How does a small protein grip a surface where greasy side chains lie among charged ones? It has to cover the hydrocarbon while leaving each polar group either a partner or access to water. That is the problem posed by this target, a phosphopantetheine attachment site family protein from Mycobacteriales.

The target sequence: MDLTAVEDIILGFLAEDDGCPIDELRQELLAGGRDLPVDSLLAVEVLVRVQNATGVKLPANPDTALALRSVRGFAMAVFSRLRGTEFGSQPA

The starting design, a 64-residue minibinder: SFEDLFSAAEREAAERIAARFPDDAEEIAEHLEMHAAYVPKADRERRRLKGVIAYLRYLIARRQ

Here is the predicted structure of the unmutated complex.
């Protein structure tokens, strides 16, 4: 799973909660060249859904809170954890 | 009453989170605390987040 795939998962949950088509959100991201602003309540709800979908767990700390302010930052934090999980350990 | 200390919107948001994410509600509260800590005191967003967090923690405590 690459960074673009993680972004698509995040956008999918955002589109579902916002009620708009995912391709419109993606166009806004691409057209603006900037990260989309993400509401704090929405971001944390989406975080839980992303964690359940990917198996990633982000800690409740300032770095995570900062990352969740944008789709790009959110995706990068999740992707970084995915690589750490694949690389380091399989406790099962 | 305790509920009267919160806006209807704050109560509704907390109730929705608790109903939708019952197993993750405490984790959600922890993350929201981190977000609120970096919002300026004068910003209405900070008050909104603190209200939602406090009511969510109240709902969690009632389950125990």
């Amino acid at each position: 799973m690459d960074l673009t795939a993680v972004e698509d998962i995040i956008l999918g949950f955002l589109a579902e909660d916002d009620g708009c088509p995912i391709d419109e959100l993606r166009q806004e991201l691409l057209a603006g060249g900037r990260d989309l602003p993400v509401d704090s309540l929405l971001a944390v709800e989406v975080l839980v859904r992303v964690q359940n979908a990917t198996g990633v767990k982000l800690p409740a700390n300032p770095d995570t809170a900062l990352a969740l302010r944008s789709v790009r930052g959110f995706a990068m934090a999740v992707f970084s954890r995915l690589r750490g999980t694949e690389f380091g350990s399989q406790p099962a | 009453s305790f509920e009267d200390l919160f806006s209807a919107a704050e109560r509704e948001a907390a109730e929705r989170i608790a109903a939708r994410f019952p197993d993750d509600a405490e984790e959600i509260a922890e993350h929201l605390e981190m977000h609120a800590a970096y919002v300026p005191k004068a910003d209405r967003e900070r008050r909104r987040l603190k209200g939602v967090i406090a009511y969510l923690r109240y709902l969690i405590a009632r389950r125990q």

The binder's second helix lies across the target's Leu41, Val44 and Val48 and reaches the stretch around Pro62, while its first and third helices meet acidic target residues. Each candidate mutates the best binder so far, called the reference, and is compared with it. All structures and outcomes here are computed, not measured.

With alanine 13 to tryptophan, is binding tightened or loosened?

Seemingly neither, according to the prediction. In the first helix, Ala13 only grazes the target's Leu41, whereas tryptophan rests against both Leu41 and Glu45. The extra contact brings no evident benefit, and the starting design remains the reference.

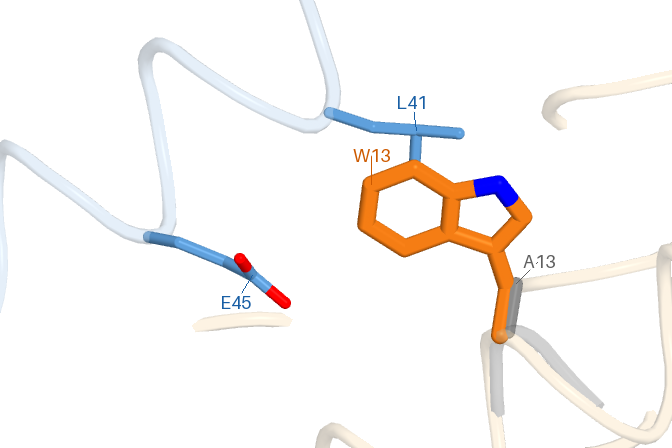
Alanine 13 (gray) to tryptophan (orange), with the target's Leu41 and Glu45 in blue. Each close-up shows one of several predicted models, with close polar atoms joined by dashes; the text goes by what most predictions agree on, which may be fewer bonds.

Does phenylalanine 21 to threonine, with methionine 34 to glutamine, raise, lower or preserve binding?

It is predicted to preserve it. The binder's loop residue Phe21 covers the target's Glu45, Val48 and Arg49, while threonine merely brushes Val48. In the second helix, Gln34 keeps the target's Ala60 and Asn61 but loses Pro62. The contacts do not explain why these losses are tolerated. Neither mutation is kept.

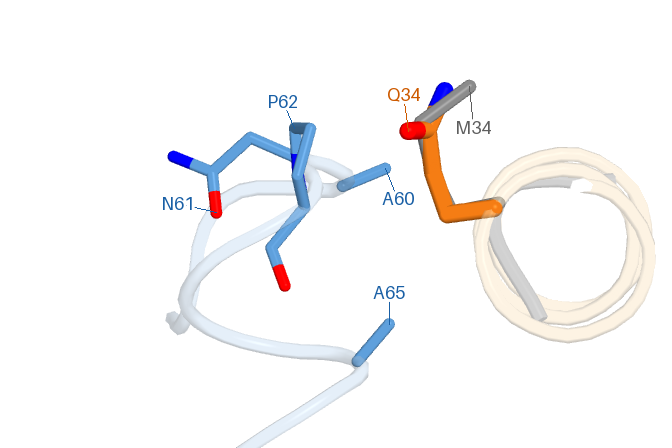
Methionine 34 to glutamine, beside the target's Ala60, Asn61, Pro62 and Ala65.

Does tyrosine 38 to leucine help, hurt or make no difference?

It helps predicted binding. This second-helix position trades contact with the target's Pro62 for Ala65 and Leu66, though the binder's His31 loses the target's Thr64. A branched aliphatic side chain plausibly suits that nonpolar patch better than a long, hydroxyl-tipped ring. This candidate becomes the reference.

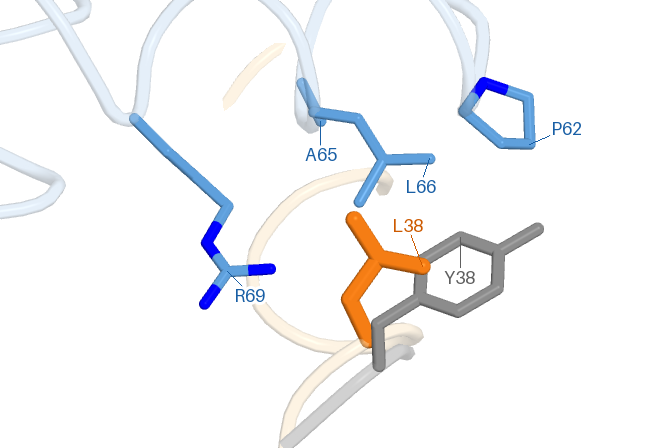
Tyrosine 38 to leucine, with the target's Pro62, Ala65, Leu66 and Arg69.

With isoleucine 17 to serine and histidine 35 to glutamine, is binding tightened or loosened?

Tightened, by the look of the model. In the first helix, Ile17 scarcely reaches the target's Leu41 and Glu45, but serine sits against the former and hydrogen bonds to the latter. In the second helix, His35 hydrogen bonds to the target's Ser40 and touches Val44, Ala65 and Leu68; glutamine lies against Ser40 and Ala65 and bonds to the Ala65 backbone. The binder's His31 also regains the target's Thr64, while its Leu49 leaves the target's Leu41. Either mutation could be responsible, and both enter the new reference.

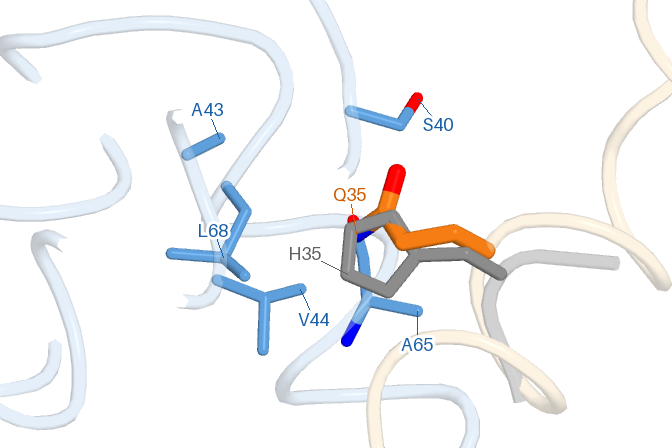
Histidine 35 to glutamine, among the target's Ser40, Val44, Ala65 and Leu68.

Does serine 17 to histidine raise, lower or preserve binding?

It lowers predicted binding. Histidine still touches the target's Leu41, but hydrogen bonds to its backbone instead of to Glu45, and contacts shift along the binder's other two helices. The likely cost is the lost bond to the carboxylate, the ring's bulk, or both. Ser17 stays.

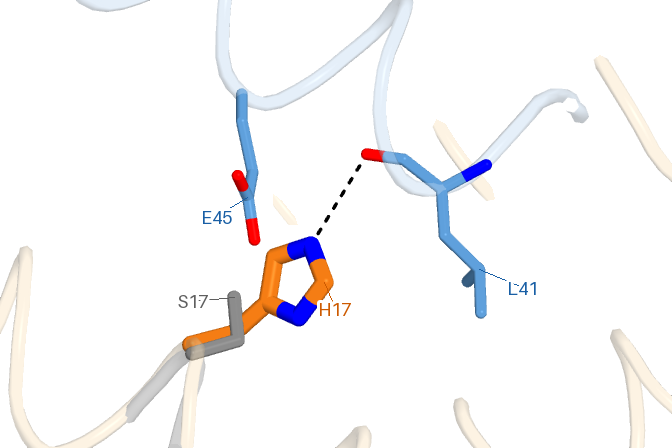
Serine 17 to histidine, beside the target's Leu41 and Glu45.

Is aspartate 24 to glutamine, with methionine 34 to tyrosine, helpful, harmful or neutral?

Neutral, as computed. The binder's loop position 24 still leans on the target's Val48, and tyrosine meets the same target residues as methionine: Ala60, Asn61 and Pro62. A hydrogen bond appears between the binder's Gln35 and the target's Ser40, without evident gain. The reference stands.

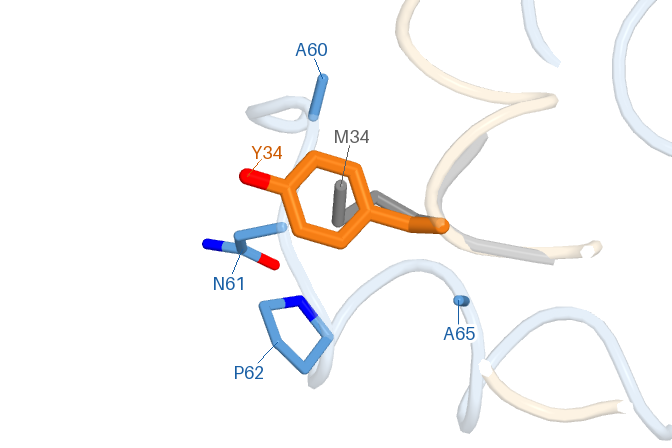
Methionine 34 to tyrosine, with the target's Ala60, Asn61, Pro62 and Ala65.

With methionine 34 to tyrosine alone, is binding tightened or loosened?

Neither, the model suggests. The ring again takes over methionine's contacts with the target's Ala60, Asn61 and Pro62. That stretch seems to accept a flat aromatic group as readily as a flexible chain. Met34 is retained.

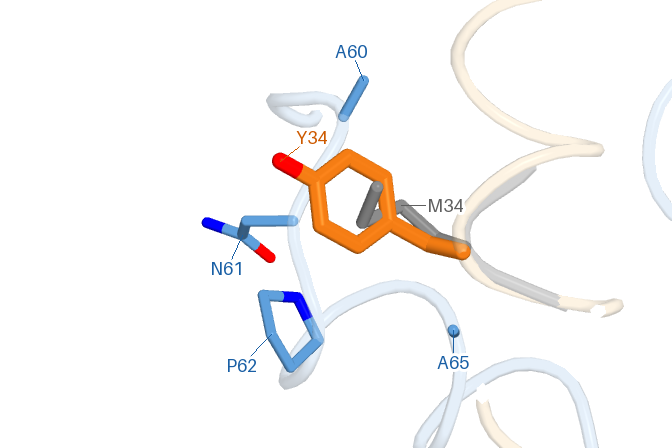
Methionine 34 to tyrosine, near the target's Ala60, Asn61 and Pro62.

Does glutamate 27 to tryptophan, with glutamine 35 to tyrosine, raise, lower or preserve binding?

It is expected to lower it. In the second helix, Glu27 hydrogen bonds to the target's Gln51 and forms a salt bridge with Lys57; tryptophan simply lies against Gln51 and Leu58. The binder's Tyr35 gives up the bond to the target's Ala65 backbone and contacts Ser40, Leu68 and Arg69. Both mutations exchange polar pairing for bulk, so the blame cannot be assigned, and both are dropped.

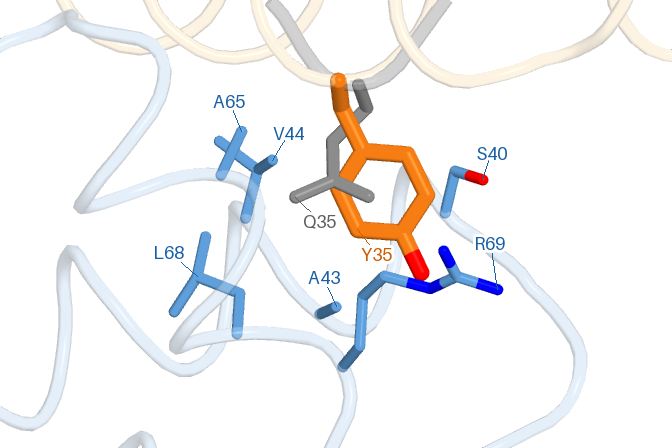
Glutamine 35 to tyrosine, among the target's Ser40, Ala65, Leu68 and Arg69.

Does phenylalanine 2 to glutamate, with glutamine 35 to aspartate, help, hurt or make no difference?

It hurts, in the prediction. Position 2, at the binder's loose end, has no lasting target contact in either form. Asp35 loses the backbone hydrogen bond and only skims the target's Ser40, Val44, Ala65 and Leu68. A short, charged side chain in these largely nonpolar surroundings is the likelier cause, though it is not tested alone. Neither mutation is kept.

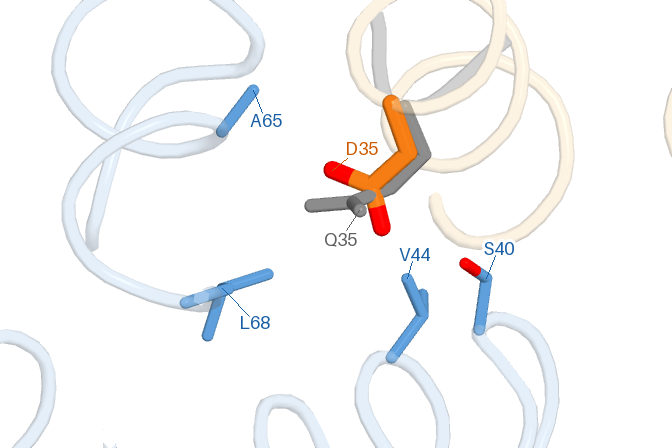
Glutamine 35 to aspartate, with the target's Ser40, Val44, Ala65 and Leu68.

With methionine 34 to tyrosine and lysine 41 to proline, is binding tightened or loosened?

Seemingly neither, as modelled. Tyr34 once more keeps the target's Ala60, Asn61 and Pro62. The binder's position 41 lies in a loop that appears to tolerate a rigid proline, and neither residue there holds on to the target. The reference is unchanged.

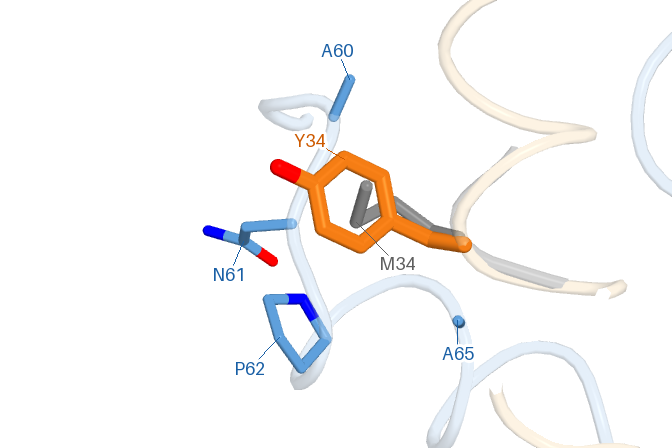
Methionine 34 to tyrosine, alongside the target's Ala60, Asn61 and Pro62.

Does alanine 8 to proline, with aspartate 24 to glutamine, raise, lower or preserve binding?

It preserves computed binding. Position 8, in the first helix, stays clear of the interface. Gln24 keeps the target's Val48 and adds a hydrogen bond to Asn52, which may do little more than replace bonds to water. Neither mutation is carried forward.

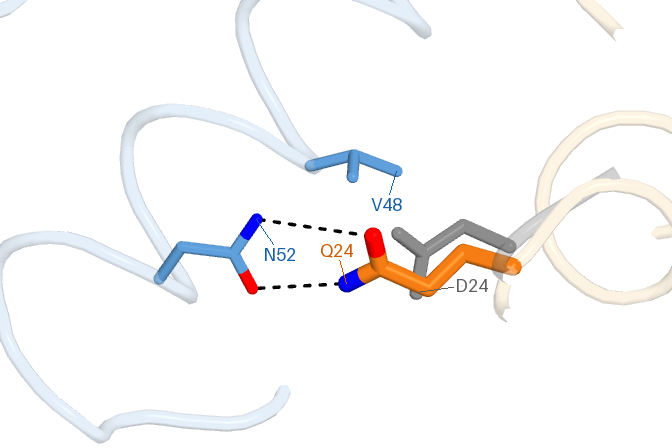
Aspartate 24 to glutamine, beside the target's Val48 and Asn52.

Is alanine 14 to valine helpful, harmful or neutral?

Harmful, the prediction says. Ala14, in the first helix, makes no regular target contact. Valine just reaches the target's Leu41, while the binder's Leu49 loses the target's Ser40. These small changes explain little, though valine's branching may disturb the helix or its fit against its neighbours. Ala14 stays.

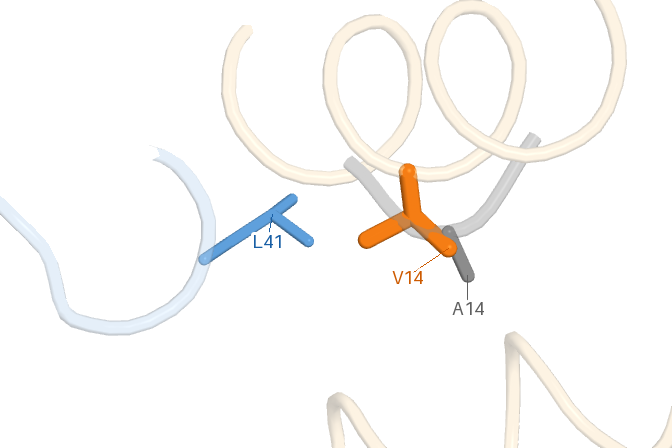
Alanine 14 to valine, near the target's Leu41.

With aspartate 24 to glutamine and valine 52 to threonine, is binding tightened or loosened?

Neither, by the look of the model. Gln24 again touches the target's Val48 and bonds to Asn52. In the third helix, threonine resembles valine in shape and has the same glancing contact with the target's Leu41, which may be why so little changes. The reference holds.

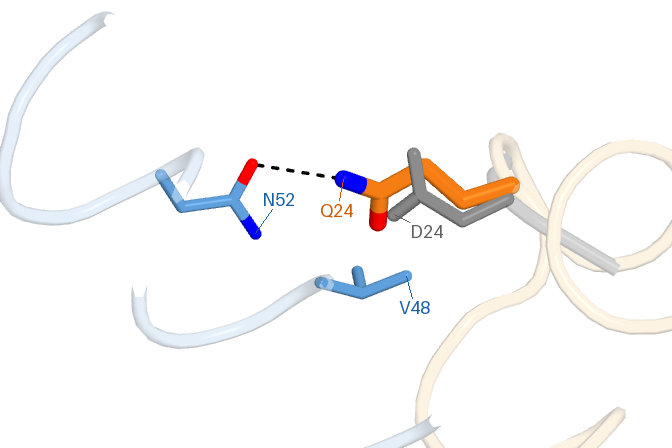
Aspartate 24 to glutamine, with the target's Val48 and Asn52.

Does serine 17 to tryptophan, with leucine 38 to tyrosine, raise, lower or preserve binding?

It lowers predicted binding sharply. Trp17 touches the target's Leu41 and Glu45 without serine's hydrogen bond, and the binder's Arg20 loses its salt bridge to the target's Asp17. Tyr38 keeps the target's Ala65 and Leu66 and adds Pro62. Given the earlier single mutations at these positions, both probably contribute, in unknown shares. Both are discarded.

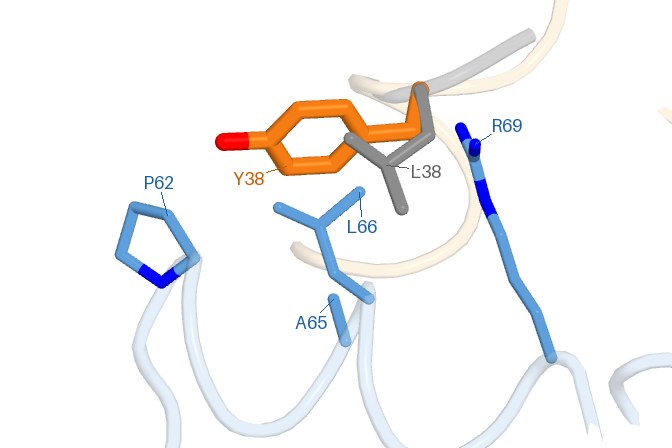
Leucine 38 to tyrosine, among the target's Pro62, Ala65, Leu66 and Arg69.

Does glutamate 27 to asparagine help, hurt or make no difference?

It makes no clear difference to computed binding. Asparagine keeps the hydrogen bond to the target's Gln51 but forfeits the salt bridge with Lys57. That charge pair looks dispensable, although a new bond from the binder's Asp24 to the target's Asn52 may compensate. Glu27 remains.

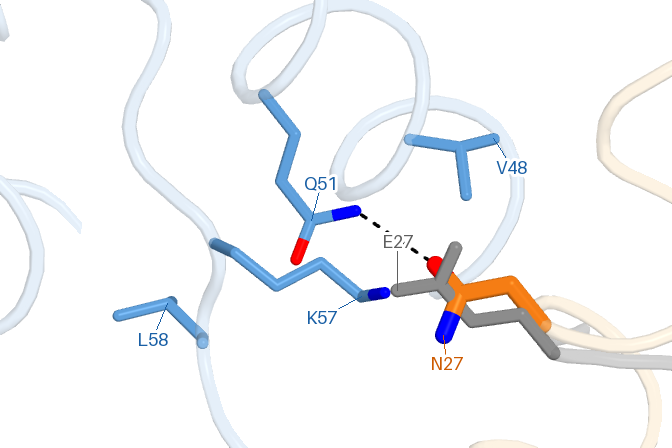
Glutamate 27 to asparagine, with the target's Val48, Gln51, Lys57 and Leu58.

With methionine 34 to serine, is binding tightened or loosened?

Apparently neither, in the model. Serine gives up much of methionine's contact with the target's Ala60 to Pro62 stretch, but hydrogen bonds to the backbone of Ala60 and Asn61. Polar bonding may offset the lost packing. The reference keeps Met34.

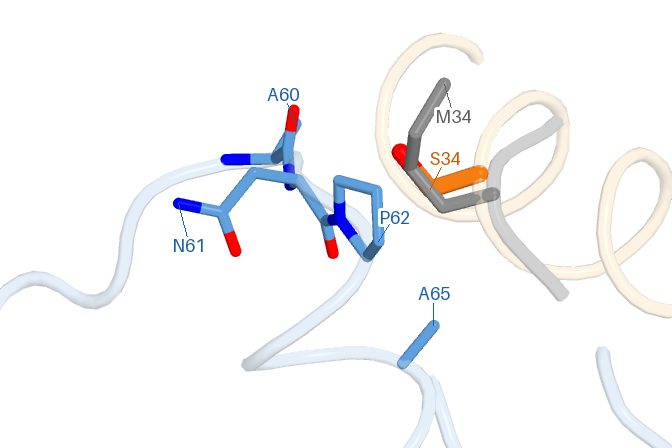
Methionine 34 to serine, beside the target's Ala60, Asn61 and Pro62.

Does glutamine 35 to valine raise, lower or preserve binding?

It is predicted to preserve it. Valine rests on the target's Ala65, without glutamine's backbone hydrogen bond or its contact with the target's Ser40. That bond therefore seems unnecessary when a compact nonpolar group takes its place. Gln35 stays.

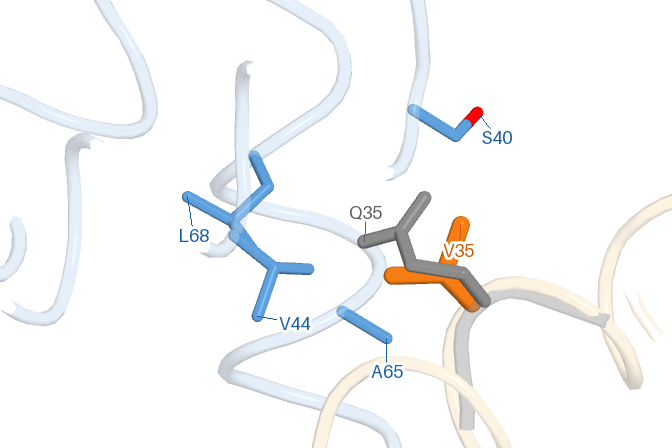
Glutamine 35 to valine, among the target's Ser40, Val44, Ala65 and Leu68.

Which design comes out best?

It is the one combining tyrosine 38 to leucine, isoleucine 17 to serine and histidine 35 to glutamine. Its predicted binding is far better than that of the start, and its interface is modelled with confidence.

The final sequence: SFEDLFSAAEREAAERSAARFPDDAEEIAEHLEMQAALVPKADRERRRLKGVIAYLRYLIARRQ

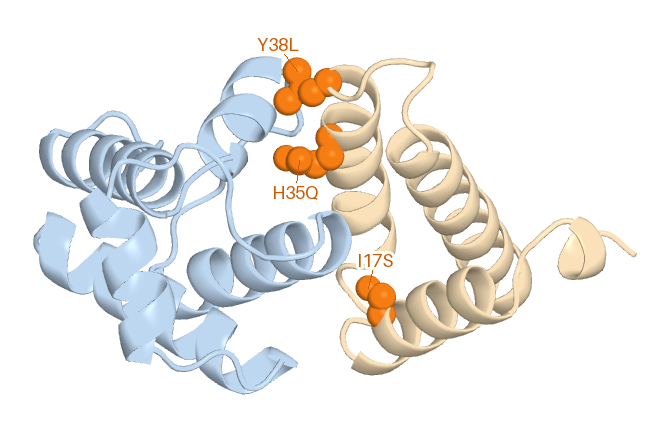
The whole final complex, with the target pale blue, the binder pale orange and the side chains that differ from the start as orange spheres.

What does this target want from a binder?

In the models, the second helix carries much of the interface. Its Ile28, His31 and Leu32 cover the target's Leu41, Val44, Leu47 and Val48, while the binder's Arg20 and Arg48, on the other helices, pair with acidic residues. None of these binder positions is varied, so their importance is inferred from structure alone.

The predictions favor leucine over tyrosine at binder position 38, against the target's Ala65 and Leu66. At 17 they favor a small hydrogen bond donor, serine, facing the target's Glu45. At 35 they favor an uncharged, nonaromatic side chain, glutamine or valine, and at 27 they accept either glutamate or asparagine bonding to the target's Gln51. Positions 24 and 34 tolerate every replacement tried without rewarding any.

They disfavor rings at 17 and valine at 14. They also appear to disfavor aspartate or tyrosine at 35 and tryptophan at 27, though that evidence comes only from paired mutations. Extra contact alone is a poor guide here, since larger side chains repeatedly touch more of the target without improving predicted binding.